The target was an HD/PDEase domain-containing protein from Actinomycetes.

Target sequence: MSSPHFSVSDTLGILRLAAESPYEDEAVNQLQHALQTAQQARDAGSDDVMVAAALLHDIGRAPAVLGYYGEGVHEYVGAKFCAEHISERAAYLVGQHVPAKRYLVATHPAYGDNLSAASIRSLTRQGGPMTPAEVAQFQAHEFHKDAAQLRCWDDGAKDRTAITDDLSSYEDLLYRVWSGSTSADPT

Starting binder: SILALLKRLAITVYQIKGSSDEKAELLNQLYDAAVDAIEAYKNGEPENFKKALDRIFEVADKLEKLPDDDPSNAEYIRKMKEVMQLLEEVKSQ

Folding the sequences together gives this model.
Amino acid sequence: MSSPHFSVSDTLGILRLAAESPYEDEAVNQLQHALQTAQQARDAGSDDVMVAAALLHDIGRAPAVLGYYGEGVHEYVGAKFCAEHISERAAYLVGQHVPAKRYLVATHPAYGDNLSAASIRSLTRQGGPMTPAEVAQFQAHEFHKDAAQLRCWDDGAKDRTAITDDLSSYEDLLYRVWSGSTSADPT
Amino acid sequence: SILALLKRLAITVYQIKGSSDEKAELLNQLYDAAVDAIEAYKNGEPENFKKALDRIFEVADKLEKLPDDDPSNAEYIRKMKEVMQLLEEVKSQ
Repeated sequence: MSSPHFSVSDTLGILRLAAESPYEDEAVNQLQHALQTAQQARDAGSDDVMVAAALLHDIGRAPAVLGYYGEGVHEYVGAKFCAEHISERAAYLVGQHVPAKRYLVATHPAYGDNLSAASIRSLTRQGGPMTPAEVAQFQAHEFHKDAAQLRCWDDGAKDRTAITDDLSSYEDLLYRVWSGSTSADPT
Repeated sequence: SILALLKRLAITVYQIKGSSDEKAELLNQLYDAAVDAIEAYKNGEPENFKKALDRIFEVADKLEKLPDDDPSNAEYIRKMKEVMQLLEEVKSQ
């Protein structure tokens, strides 16, 4: 029982097709949102896994990815994608980018000041600000600060005027992080 | 800004436990009014904004008259009152 793993080429094709889908009620499409998230990670000097997680954080919304991994919320499906193709760290970052909003609201009062009405409504549906026990549990994970950072970049990726690197500029990075599809690397 | 205060109100009100059915309903009404005000402000709807803001103060006044016997709410009620005071100051301008 094996379906083909997604190649880097397949993944770039999926992301390119996301340009045809609006991103929620924002002024950007889903590809623009992904590119703006990744650009913020790149501009911050992040490692390859962080940049890949930023680029792919919403990959679980793509029909081809949903069709392969089955039903679930997009961050769960995206985490399964990243666990299979990149690493457990990438899977954690993508899987937690939605709960990280609850964490940031609970721990950084100024973060909540910048949420849209839609984000406040979704926060409520997701369980509201984290309780102190949930904060402690979230903080126990070694990559929790990275997940919170990814969330901040996600929130900032809603600007129809932003200038980003092209999708093709991420191809080499994706090959470097891909666990089962790359050509042999001498090192 | 008034928009930041309304967001703080919505988030803080959600954290308050409704110790009675009446208190829980008023807390829900306050949350809904805060979100309505945020939407009306963003959409440039001054009549809807005023209506939502008036509703916020009406519901908050009813909440203040209910007994408060759950000590776990103390910090959030203090924060809500601070936000309500600041909203009153901004409204009076």

All structures and binding effects described here were predicted by computation, and none was measured.

## Candidate 1: Q15L

Q15L replaced a polar glutamine in the binder's first helix with a hydrophobic leucine. What Q15 touched was unknown, because the starting design could not be placed reliably on the target. The candidate scored below the start, which remained the incumbent. Its own placement was also uncertain, so no contact explained the result.

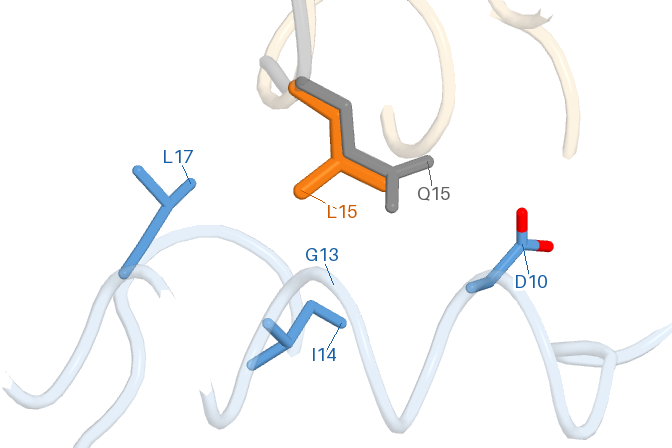
Q15L, with the old binder overlaid on the new pose, showing the old side chain in gray, the new one in orange and target residues D10, G13, I14 and L17 in blue. Only one of the repeated predictions is pictured each time, with dashes for its possible hydrogen bonds; only those that persist from model to model count as bonds in the text.

## Candidate 2: A4N+Y14T

A4N+Y14T added an amide near the beginning of the binder's first helix and traded an aromatic ring for a small, branched side chain. Neither original residue had known partners. Predicted affinity fell. No dependable binding mode emerged, and although asparagine and threonine are both modest helix formers, neither swap could be blamed individually.

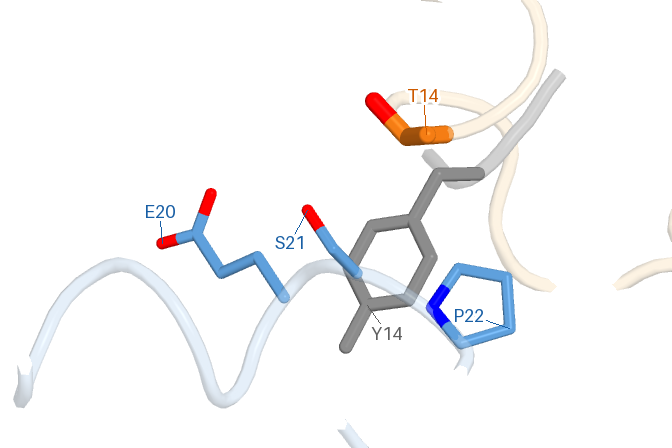
Y14T near target residues E20, S21 and P22, with the old binder superimposed on the new pose.

## Candidate 3: I11L

I11L moved the branch point of a hydrophobic side chain in the binder's first helix while keeping its size. The contacts of I11 were undetermined. The swap was predicted to be deleterious, and the modelled complex was too uncertain to show why.

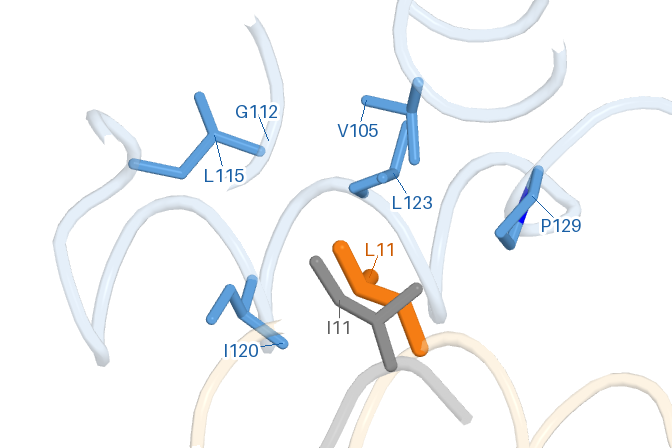
I11L among target residues V105, G112, L115, I120, L123 and P129.

## Candidate 4: A4S+E39S

A4S+E39S put a serine into each of the binder's first two helices, removing a negative charge from the second. Neither A4 nor E39 had an established contact. The pair was inferior by the score and gave no trustworthy complex. Serine favors helices less than either original residue, which offered a possible but untested reason.

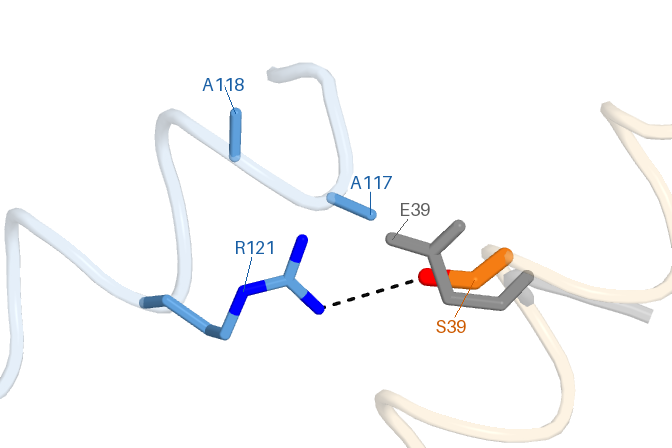
E39S beside target residues A117, A118 and R121.

## Candidate 5: R8K+V35I

R8K+V35I kept a positive charge in the binder's first helix and lengthened a hydrophobic side chain in the second by one carbon. The partners of both old residues were unresolved. This candidate scored below the incumbent. Its position on the target stayed doubtful, and the effects of the two conservative swaps could not be separated.

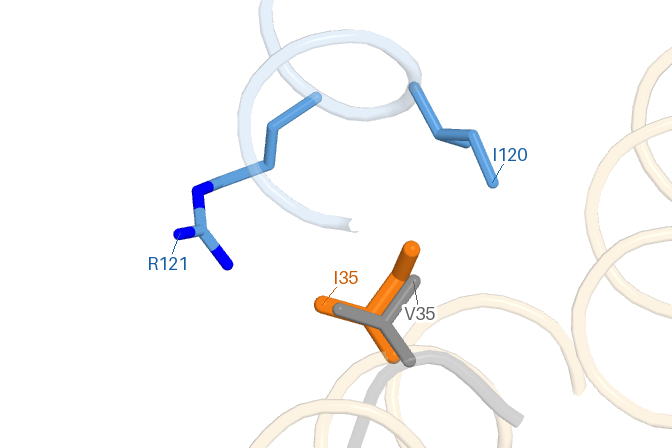
V35I with target residues I120 and R121.

## Candidate 6: Q15L+E39Q

Q15L+E39Q combined leucine in the binder's first helix with a neutral amide in place of an acid in the second. No contacts could be assigned to Q15 or E39. Predicted affinity dropped, again without a settled binding mode. Leucine at position 15 had now failed to help the starting design both alone and in a pair.

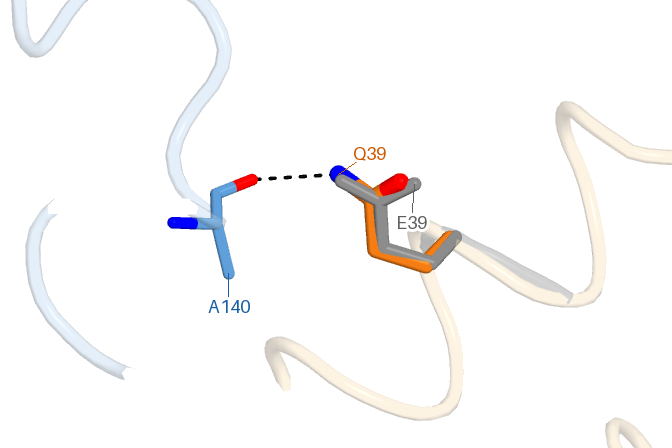
E39Q near target residue A140, with the old binder overlaid on the new pose.

## Candidate 7: A4H

A4H introduced an imidazole ring at a small alanine in the binder's first helix, whose target neighbors were unknown. The swap was predicted to be deleterious, and the histidine could not be located reliably on the target. Every candidate that replaced A4 scored lower, perhaps because alanine supports a helix well, though only this one isolated the position.

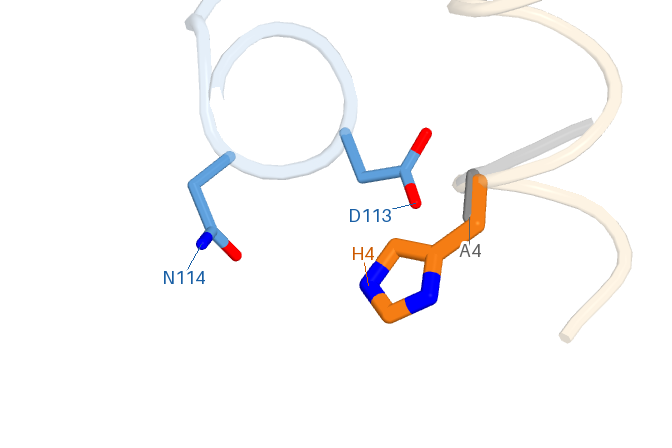
A4H alongside target residues D113 and N114.

## Candidate 8: K7Y

K7Y exchanged a flexible, positively charged lysine in the binder's first helix for a neutral aromatic residue. K7 had no defined partners in the starting design. The candidate was inferior by the score. With the complex still uncertain, the cost could have come from either the lost charge or the added bulk.

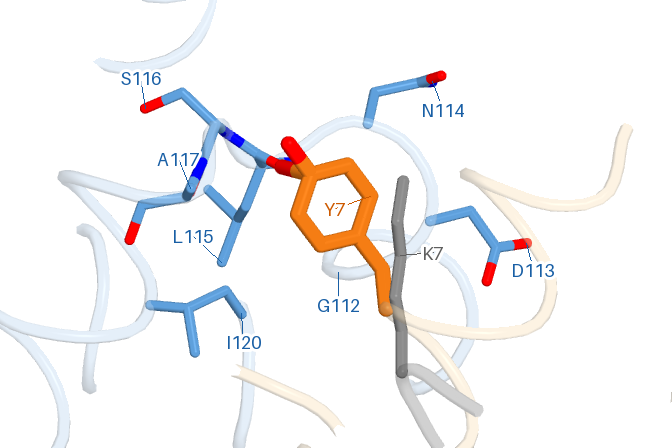
K7Y with the target stretch from G112 to A117 and target residue I120.

## Candidate 9: V35Y

V35Y placed a large phenol side chain in the binder's second helix, replacing a compact valine with undetermined contacts. Predicted affinity fell. No credible arrangement of the two proteins was available to explain the decline.

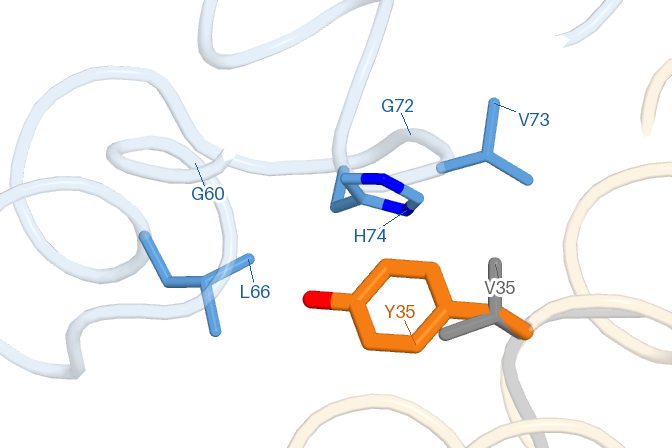
V35Y near target residues G60, L66, G72, V73 and H74, with the old binder superimposed on the new pose.

## Candidate 10: A10I+Y14R

A10I+Y14R added hydrophobic bulk and a positive charge about one turn apart in the binder's first helix. What A10 and Y14 touched was unresolved. The pair scored below the incumbent. It yielded no dependable contacts, and either swap might have been responsible.

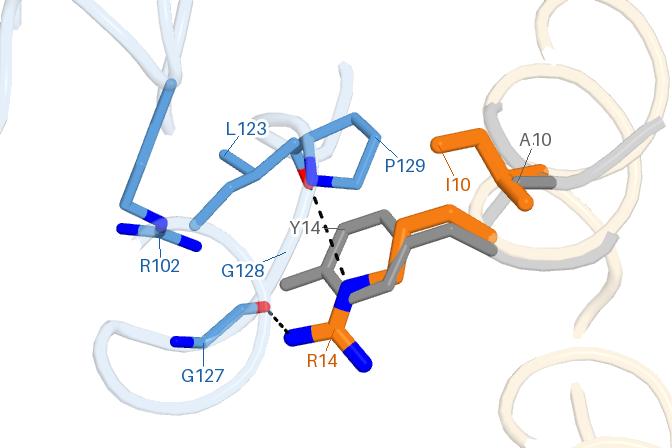
A10I+Y14R with target residues R102, L123, G127, G128 and P129, the old binder overlaid on the new pose.

## Candidate 11: V35R+E39R

V35R+E39R installed arginines on neighboring turns of the binder's second helix, replacing a hydrophobic residue and an acid, neither with known partners. The combination was predicted to be deleterious. It made that face much more positive, but the placement was too doubtful to tie the result to any charge on the target.

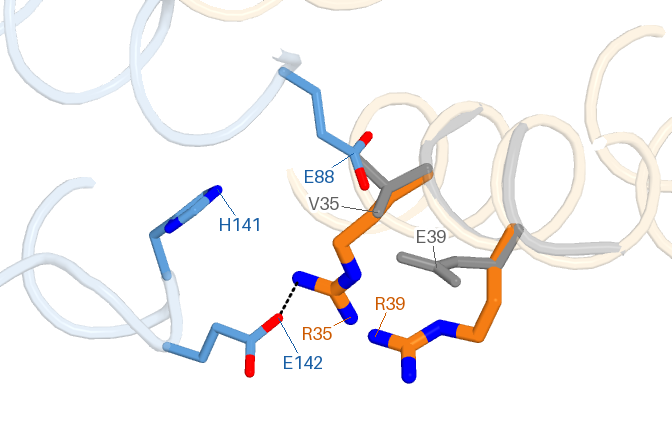
V35R+E39R near target residues E88, H141 and E142, with the old binder superimposed on the new pose.

## Candidate 12: Y14L

Y14L replaced a tyrosine in the binder's first helix with a smaller, purely aliphatic side chain. Y14 had no established contacts. Predicted affinity rose, and this candidate became the incumbent, carrying L14 forward.

The binder now had a well-defined position, with L14 resting against target residues L123, T124 and P129, where a helix and a loop presented a largely nonpolar surface. Leucine probably fitted that patch better than the bulkier tyrosine. This reading was also consistent with the lower scores for short, polar threonine and charged arginine, although each had come with a second swap.

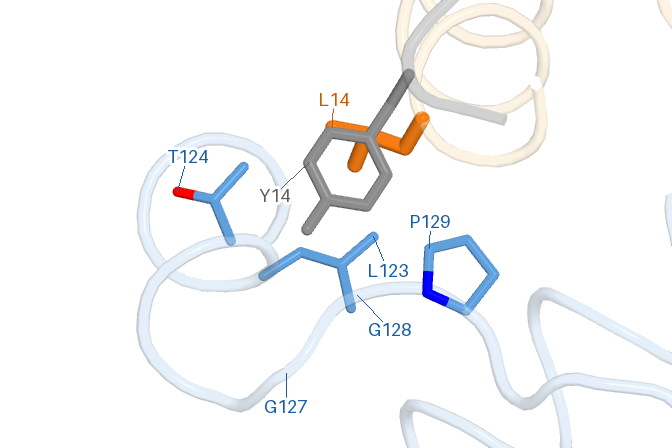
Y14L among target residues L123, T124, G127, G128 and P129.

## Candidate 13: K7V

K7V put a short, branched hydrophobic residue into the binder's first helix. In the incumbent, K7 hydrogen-bonded to the backbone of target residues D113 and L115 and lay against D113 and I120. The candidate scored below the incumbent, and it could no longer be placed with confidence. Valine has neither lysine's reach nor its amino group, so loss of the backbone hydrogen bonds was a likely cause.

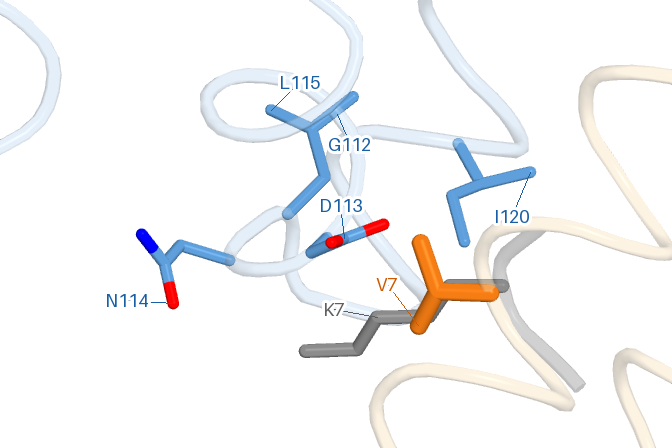
K7V with target residues G112, D113, N114, L115 and I120.

## Candidate 14: K7R

K7R kept the positive charge at the binder position where lysine bonded to the target backbone at D113 and L115 and touched I120. Predicted affinity fell sharply, and no reliable binding mode remained. Charge alone was apparently insufficient. Arginine's broad, flat guanidinium group may have been unable to meet the backbone carbonyls in the geometry available to lysine's compact tip.

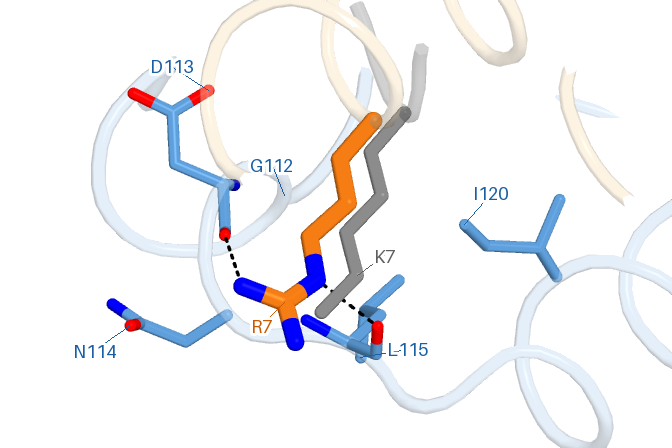
K7R beside target residues G112, D113, N114, L115 and I120.

## Candidate 15: Q15N

Q15N shortened a side chain in the binder's first helix by one methylene while retaining its amide. In the incumbent, Q15 leaned on P129 in a target loop. The candidate was far inferior by the score, and its placement became uncertain. Asparagine may have been too short to reach the proline, and its weaker preference for helices may have added to the cost.

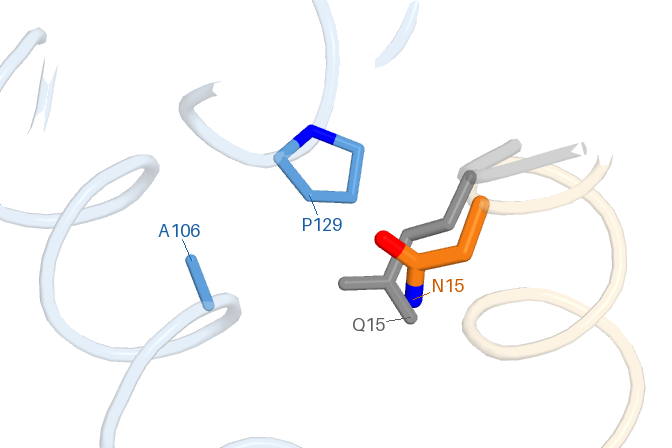
Q15N with target residues A106 and P129.

## Candidate 16: Y31F

Y31F removed the hydroxyl from an aromatic ring in the binder's second helix. Y31 had hydrogen-bonded to the backbone of target I120 and touched target T124. The swap was predicted to be strongly beneficial, and F31 joined L14 in the new incumbent.

F31 packed against both I120 and T124. Elsewhere, binder D36 gained a salt bridge to target R121, while binder E39 shifted its packing from target R121 to A117. Removing the hydroxyl plausibly let the ring settle against the target helix and spared the cost of stripping water from a polar group. A modelled hydrogen bond was therefore not necessarily worth keeping.

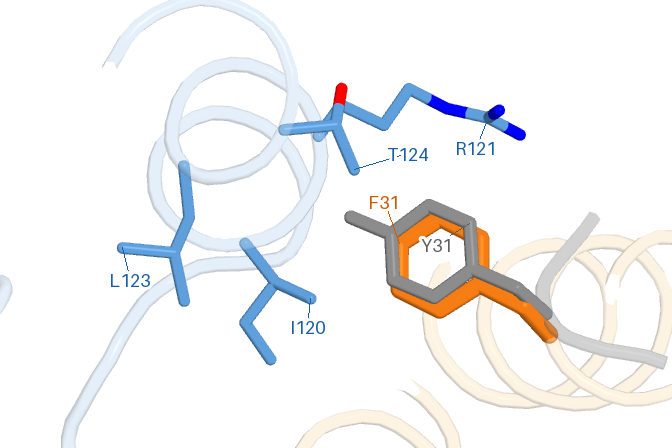
Y31F among target residues I120, R121, L123 and T124.

## Candidate 17: Q15F+E39M

Q15F+E39M made one position hydrophobic in each of the binder's first two helices. Q15 had touched target P129, while E39 had rested on target A117 and formed a salt bridge with target R121. The pair scored above the incumbent, and both swaps were carried forward.

F15 kept the contact with P129 and also reached target V105 and A106. M39 stayed against A117 without the salt bridge, and binder I11 moved its packing from target V105 to I120. Wider nonpolar coverage by the ring was a plausible contributor, but neither swap was tested alone. Hydrophobicity at position 15 was no guarantee either, since Q15L had lowered the score in the starting background.

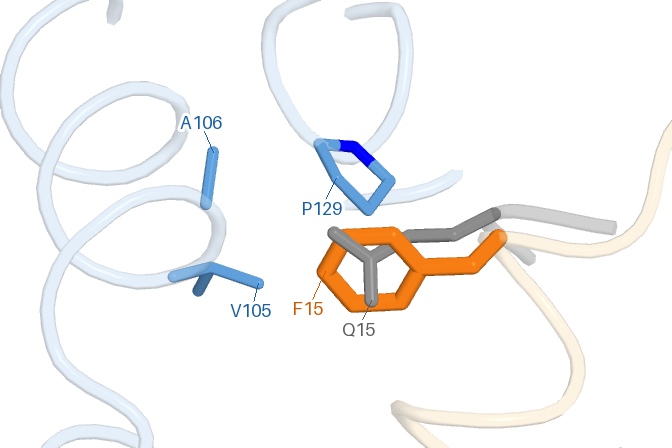
Q15F with target residues V105, A106 and P129.

## Candidate 18: K7L

K7L substituted a helix-friendly hydrophobic residue for the binder's lysine, which still hydrogen-bonded to the target backbone at D113 and L115 and contacted D113 and I120. The swap was predicted to be strongly deleterious, and the incumbent stood. The complex lost its well-defined arrangement, suggesting that even the enlarged nonpolar surface could not make up for lysine's hydrogen bonds.

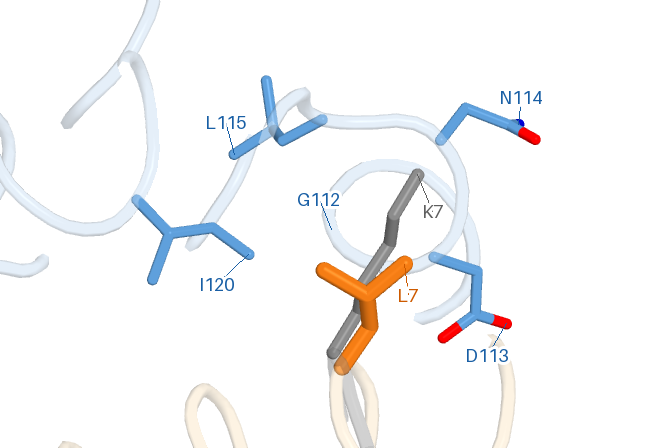
K7L alongside target residues G112, D113, N114, L115 and I120.

## The resulting design and the target's preferences

The best design was candidate 17, which carried Y14L+Q15F+Y31F+E39M. It scored far above the start and had a confidently predicted interface.

Final binder: SILALLKRLAITVLFIKGSSDEKAELLNQLFDAAVDAIMAYKNGEPENFKKALDRIFEVADKLEKLPDDDPSNAEYIRKMKEVMQLLEEVKSQ

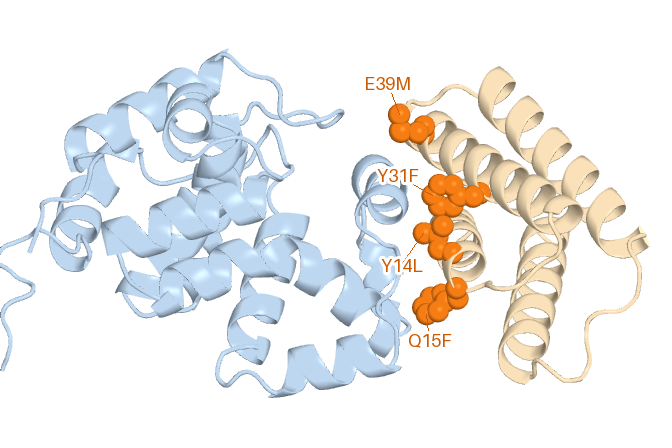
The whole final complex, with the target in pale blue, the binder in pale orange and the side chains changed by Y14L+Q15F+Y31F+E39M as orange spheres.

The predictions favored a mostly nonpolar face, spread over two binder helices, with one precise polar anchor. That anchor was K7, which hydrogen-bonded to the target backbone at D113 and L115. Tyrosine, valine, arginine and leucine all scored lower there, the last two by a wide margin.

Along the rest of the binder's first helix, the preferred side chains were hydrophobic and specific in shape. In the final model, I11 lay against target G112 and I120, L14 against target L123 and P129, and the aromatic F15 across target V105, A106 and P129.

On the second helix, the predictions favored a ring without a hydroxyl at position 31, where phenylalanine met target I120, R121 and T124. The compact V35 touched target R121, and the nonpolar I38 and M39 both contacted target A117. F15 and M39 were supported only as a pair.

The clearest things to avoid, by predicted affinity, were replacing K7, shortening position 15 to asparagine, and keeping tyrosine at position 14 or 31. Leucine at 11, larger residues at 35 and replacements for A4 were also disfavored, though that evidence came from uncertain complexes and often from paired swaps.